Researcher: This site mixes positive charges with exposed greasy side chains, many of them on loops. A binder has to cover the greasy parts without stranding a charge away from water. The target is an MJ1316 RNA cyclic group end recognition domain-containing protein from a Candidatus Woesearchaeota archaeon, and the design is a 92-residue helical minibinder.

Target sequence: MQTIRELLNKIRWDKKENPKEYTIGYLDRVKNRIIKLPLDELEELKTADFSFTIYDEQGHSHQIPFHRIKRVWKKNVLVWERKGLFLE

Starting binder: GPSLEELFRELLEDEDMQAEFERYLVQNGGTAQQYDDFLDFVQMEASSSPEDFEQYLQQNPQFIDRYFDRILEEFLMFLQQYGARRRRRLLQ

Predicted complex (target, then binder):
Amino acid sequence: MQTIRELLNKIRWDKKENPKEYTIGYLDRVKNRIIKLPLDELEELKTADFSFTIYDEQGHSHQIPFHRIKRVWKKNVLVWERKGLFLE
Amino acid sequence: GPSLEELFRELLEDEDMQAEFERYLVQNGGTAQQYDDFLDFVQMEASSSPEDFEQYLQQNPQFIDRYFDRILEEFLMFLQQYGARRRRRLLQ
């Protein structure tokens, strides 16, 4: 399996890929649970810094590090899952 | 030898190392949440100016307590073992 950084770059830059088909699951630090986010809702993808940006419910931007991305689905099919231990 | 910043960037670039460190930390009494919090710190330190990192620490006081110092020590100990295993694999 490719790394999450490689997968996200492929989806962003490969003309055959449609980001609207992808959902990422990241482990939210405050809620301590997986949050699903459609990939086309990313504000900014900073692959050199290993993070992406989202807006919270109050409109504030937050930087989420890549290691908190635990799963990726394409059309509801799991296509990437992080190695290691995590709690769902 | 390598600076702490260089070691942090190496960890961020190597998802196998990340998974192995998570297992090591949990085997030595840590939790998966402490691992994820440590990686938050590592990513922020590696990607921020000193000024932005100071602001981040002010907003995240958990990174200045004694538990976090222990996790950093476990990471440095892990790296000694991980480096030795990697060298053996390359020589075989």

Modeller: All structures and outcomes here are computed, not measured. Each variant is compared with the reference, the best design up to that point.

Researcher: What does L12I+Q18F+Q33N do? Binder L12 rests on target F50, Q18 hydrogen-bonds to target R82, and Q33 has no lasting contact.

Modeller: Predicted binding is far weaker, and the binder cannot be placed reliably. Phenylalanine cannot make the glutamine's hydrogen bond, which may matter, but the three swaps can't be separated.

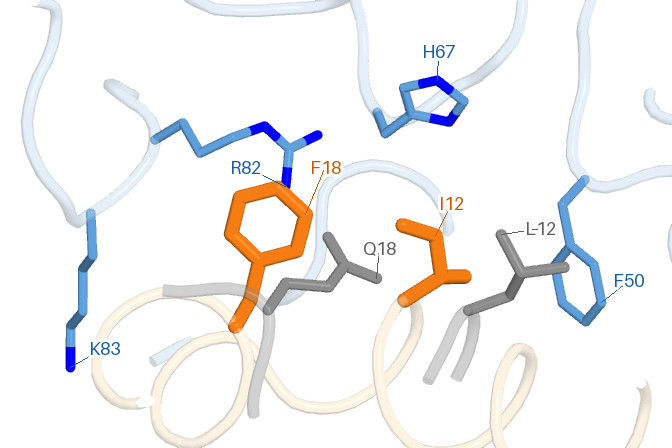
Q18F and L12I near target F50, H67, R82 and K83, with old side chains gray, new ones orange and target residues blue. Throughout, dashed lines are the polar contacts of just the one model drawn; some don't hold up in repeat predictions, and the text doesn't count them.

Researcher: And E22L+Q33N+S47H? Binder E22 lies against target L85 and hydrogen-bonds to its backbone, S47 touches target D49, and Q33 has no regular partner.

Modeller: Predicted affinity falls sharply, with no dependable pose. Leucine gives up the polar tip at 22, and histidine may crowd the space at 47. Q33N, shared with the previous variant, could also contribute.

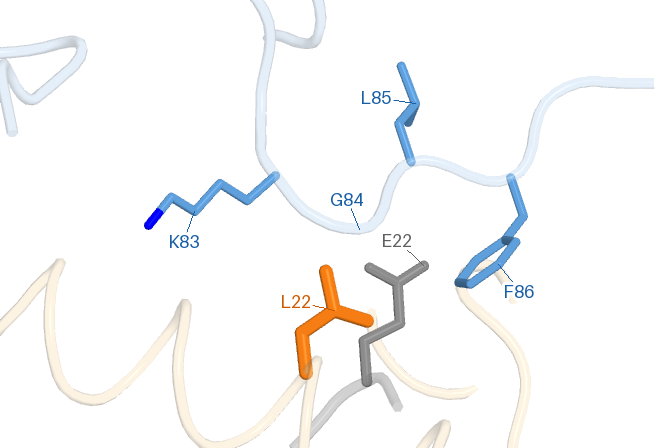
E22L beside target K83, G84, L85 and F86.

Researcher: What about E15W+E22N+L39H? Binder E15 touches target T3, hydrogen-bonds to the I4 backbone and forms a salt bridge with R82. E22 holds target L85, and L39 leans on target H67.

Modeller: Again predicted binding is much weaker and the pose uncertain. Tryptophan is bulky and uncharged, asparagine is shorter than glutamate, and histidine is more polar than leucine. Any of these could disturb the fit.

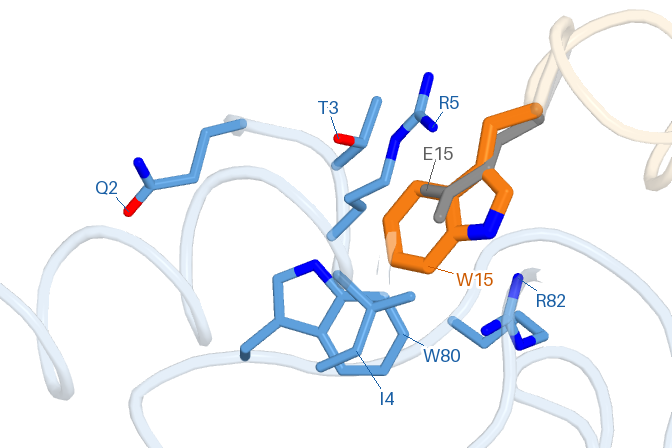
E15W laid onto the earlier design's pose, near target T3, I4, W80 and R82.

Researcher: How does R9L+E15R+A19W fare? Binder R9 hydrogen-bonds to the backbone of target A48, E15 pairs with target R82, and A19 sits against target K83.

Modeller: There is a large fall in predicted affinity, and no clear placement. Arginine at 15 would face another positive charge, a plausible cause, though the lost bond at 9 and extra bulk at 19 are candidates too.

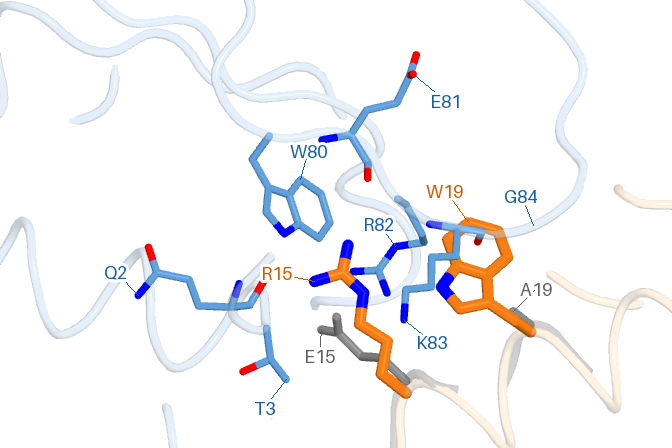
E15R and A19W laid onto the earlier design's pose, near target T3, W80, R82 and K83.

Researcher: What happens with A32L? That alanine, in the binder's third helix, makes no consistent contact with the target.

Modeller: Predicted binding is stronger, and this becomes the reference. The leucine reaches target L85, probably shielding greasy surface that alanine is too short to cover. Elsewhere, binder D36 settles against target R29, and binder E13 pairs with target R5, although binder R9 also approaches that like charge.

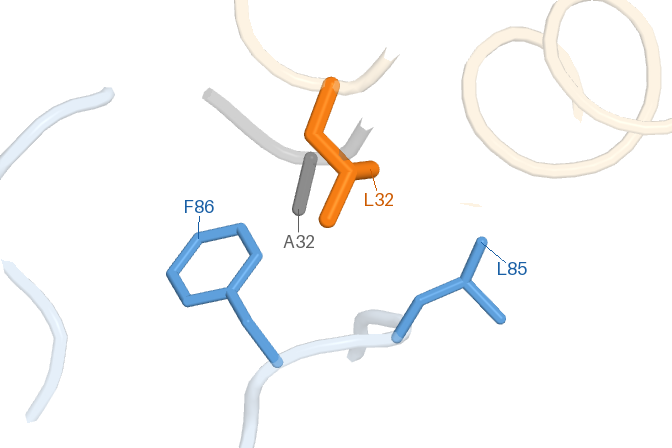
A32L beside target L85 and F86.

Researcher: With L32 in place, what of E13V+E15F+D37Q? Binder E13 touches target F50 and pairs with R5, E15 meets target T3, I4 and R82, and D37 now pairs with target R29.

Modeller: Predicted affinity falls steeply, leaving no trustworthy pose. Each swap removes an acid facing an arginine, so lost charge pairing is a likely explanation, without singling out one position.

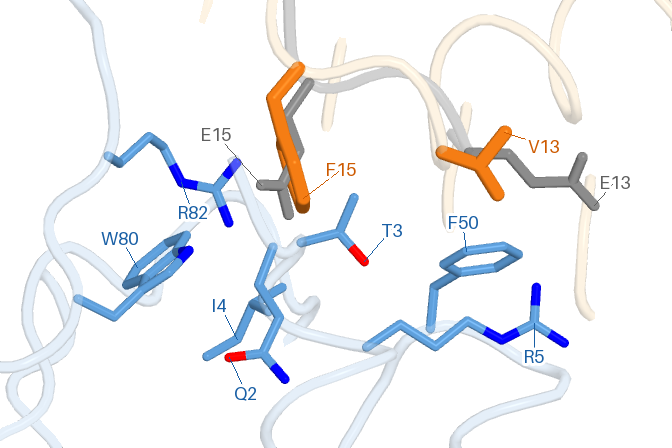
E15F and E13V laid onto the earlier design's pose, near target I4, R5, F50 and R82.

Researcher: And E15M alone, replacing the glutamate that touches target T3, the I4 backbone and R82?

Modeller: That one swap makes predicted binding far weaker, with no reliable placement. Methionine is similarly long and flexible but has no carboxylate. This suggests the position needs a group that can both accept a backbone hydrogen bond and pair with arginine, which fits the earlier variants changed here.

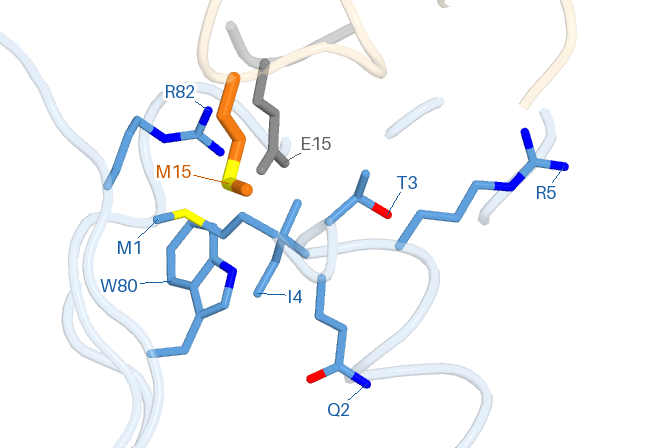
E15M among target T3, I4, R5, W80 and R82.

Researcher: What does E22Y give? In the reference, binder E22 lies along target G84 and L85 and bonds to the L85 backbone.

Modeller: Weaker predicted binding. Tyrosine still covers both residues but loses the hydrogen bond, so a ring seems a poor substitute for a well-placed polar tip. Contacts shift elsewhere too: binder D36 leans toward target H67, R68 and K70, while binder R9 and E13 lose their links to target A48 and R5.

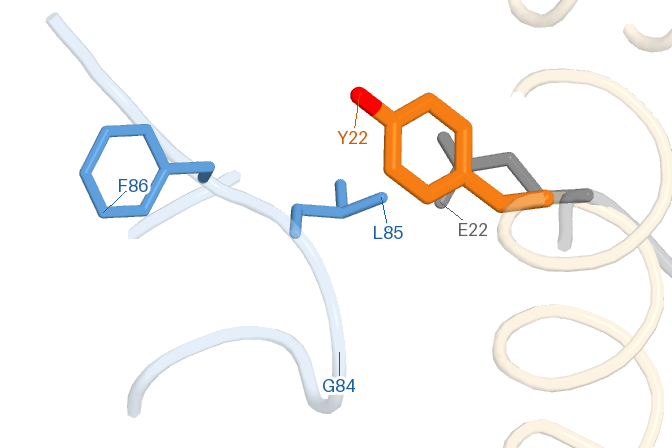
E22Y beside target G84, L85 and F86.

Researcher: How about E15L+D16W+L39Q? Binder E15 holds target I4 and R82, D16 forms a salt bridge with target K83, and L39 touches target H67.

Modeller: Predicted affinity falls a long way, and the pose is unresolved. Given the methionine result, losing E15 could be enough, so this says little about the other two swaps.

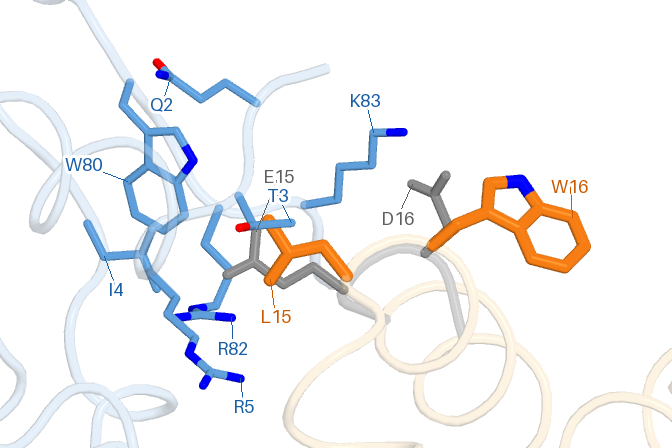
E15L and D16W laid onto the earlier design's pose, near target T3, I4, R82 and K83.

Researcher: Then D16E, which lengthens the binder acid paired with target K83?

Modeller: Predicted binding is weaker. The glutamate only grazes the lysine, and binder D36 loses a hydrogen bond to target H67. The extra carbon probably carries the charge out of position.

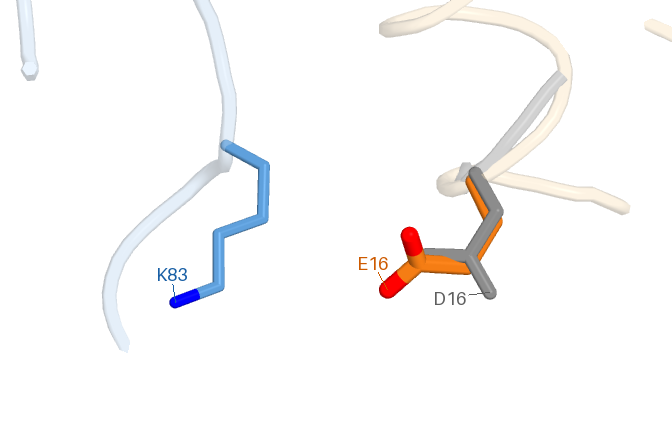
D16E beside target K83.

Researcher: And the same swap in the third helix, D36E? Binder D36 lies against target R29, forms salt bridges with R29 and R68, and hydrogen-bonds to H67.

Modeller: Here predicted affinity rises, and E36 joins L32 in the reference. The glutamate touches target L27, R29 and L87, makes a backbone hydrogen bond with R29, and pairs with K70. Its added length seems to allow both greasy contact and a new charge partner. The gain comes even though binder R9 and E13 lose their links to target A48 and R5; R9 also leaves the like charge of R5.

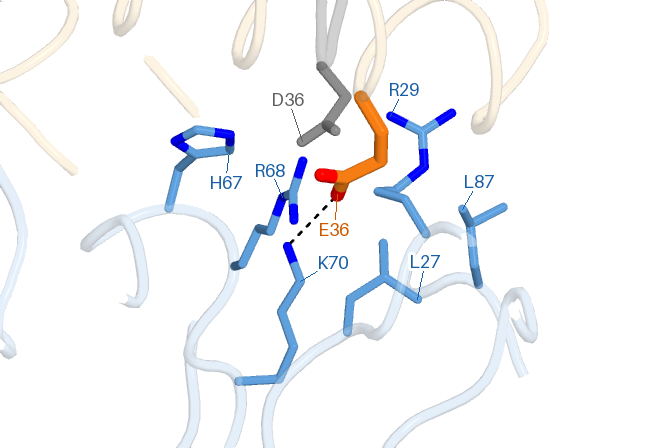
D36E among target L27, R29, H67, R68, K70 and L87.

Researcher: What about L39M, where the binder's leucine rests on target H67?

Modeller: Predicted binding is essentially unchanged, so the reference keeps leucine. Methionine touches the same histidine, and either greasy chain apparently serves.

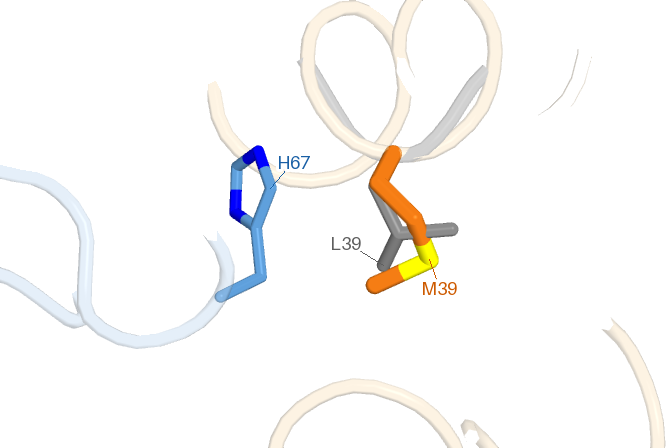
L39M beside target H67.

Researcher: What comes of E13R+D16A+L32A? Binder E13 touches target F50, D16 pairs with target K83, and L32 now covers target L85 and L87.

Modeller: A large fall in predicted affinity. Binder R13 still touches target F50, but neither alanine keeps a stable contact, and binder A19 slips off target K83. Binder R9 regains the target A48 backbone, and binder Q43 reaches F50. Losing a salt bridge and a greasy contact together probably outweighs those gains, though their shares are unknown.

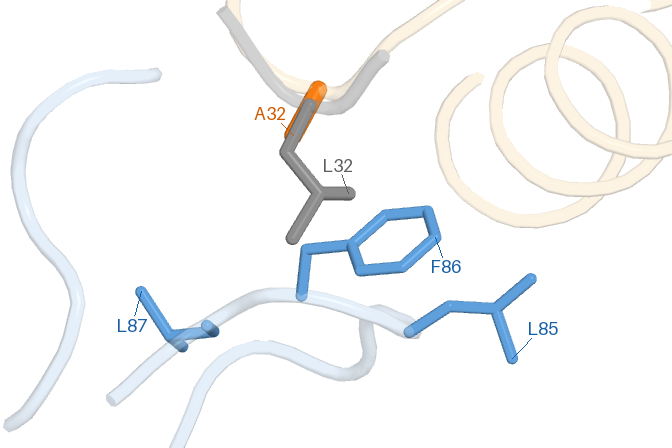
L32A beside target L85, F86 and L87.

Researcher: And S47T, at the binder serine that touches target D49?

Modeller: Predicted binding comes out weaker, although threonine keeps that contact. Binder L32 loses target L87, while binder R23 gains a salt bridge with target E88 and binder E36 a hydrogen bond to target H67. These contacts don't clearly explain the result.

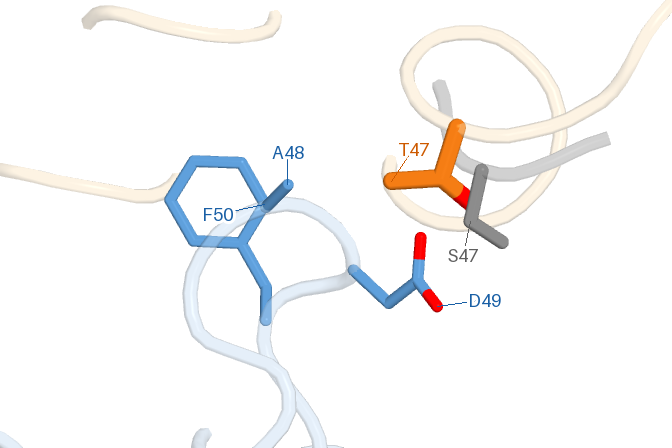
S47T near target A48, D49 and F50.

Researcher: How does E22Q+L39M+Q43Y compare? Binder E22 holds target G84 and L85, and L39 touches target H67. Q43 lies on target P65 and hydrogen-bonds to the D49 backbone.

Modeller: Predicted affinity rises, and all three swaps enter the reference. Binder Y43 spreads across target F50, S51, P65 and H67 and hydrogen-bonds to S51 and Q63, while binder S47 leaves target D49. Binder Q22 and M39 keep their predecessors' contacts, including the bond to the L85 backbone, which suggests that position 22 needs no charge. A ring with a polar tip suits the mixed surface at 43 and may explain the gain, but no variant isolates it.

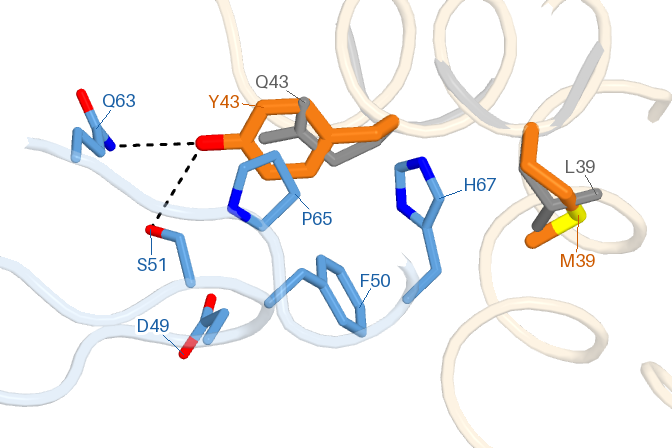
Q43Y and L39M near target F50, S51, Q63, P65 and H67.

Researcher: What does E36V do? Binder E36 touches target L27 and R29, makes a backbone hydrogen bond with R29, and pairs with K70.

Modeller: Predicted binding is much weaker. Valine still touches target L27 and R29, but the hydrogen bond and salt bridge are gone. Binder E15 also loses its salt bridge to target R82, while binder V26 gains contact with target L85. Greasy contact alone seems insufficient here, consistent with both acids pairing with positive target residues.

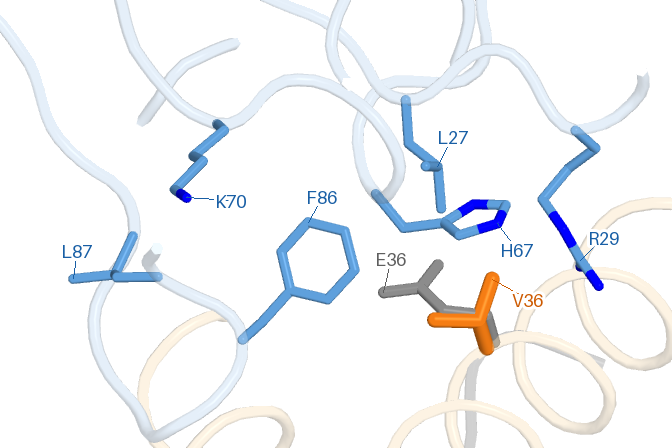
E36V among target L27, R29, H67, K70 and L87.

Researcher: Which design comes out best overall?

Modeller: The one carrying E22Q+A32L+D36E+L39M+Q43Y. Its predicted binding is far stronger than the starting binder's, and its interface is modelled with confidence.

Final binder: GPSLEELFRELLEDEDMQAEFQRYLVQNGGTLQQYEDFMDFVYMEASSSPEDFEQYLQQNPQFIDRYFDRILEEFLMFLQQYGARRRRRLLQ

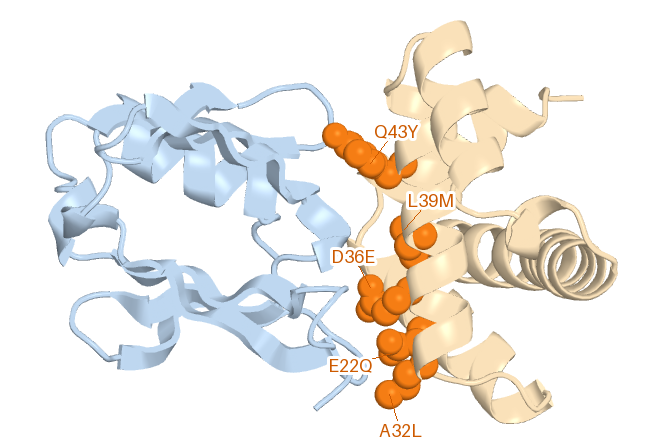
The whole final complex, with the target pale blue, the binder pale orange and side chains that differ from the start as orange spheres.

Researcher: So what does this target want from a binder?

Modeller: The predictions favor acids of the right length facing its positive residues: binder E15 at target R82 and the I4 backbone, D16 at target K83, and E36 at target K70. Binder D37 and D40 also pair with target R29 and R68, though neither is tested alone.

Between the charges, they favor greasy cover: binder L32 on target L85 and L87, and leucine or methionine at 39 on target H67. Binder R9, L12 and E13 sit against target F50. The best design also has a polar tip at 22 that reaches the target's L85 backbone, and a tyrosine at 43 that combines broad contact with hydrogen bonds.

They argue against removing the acid at 15 or 36, lengthening D16, or putting tyrosine at 22 or threonine at 47. Added greasy surface does best in these predictions where it reaches uncovered target and leaves the charge pairs intact.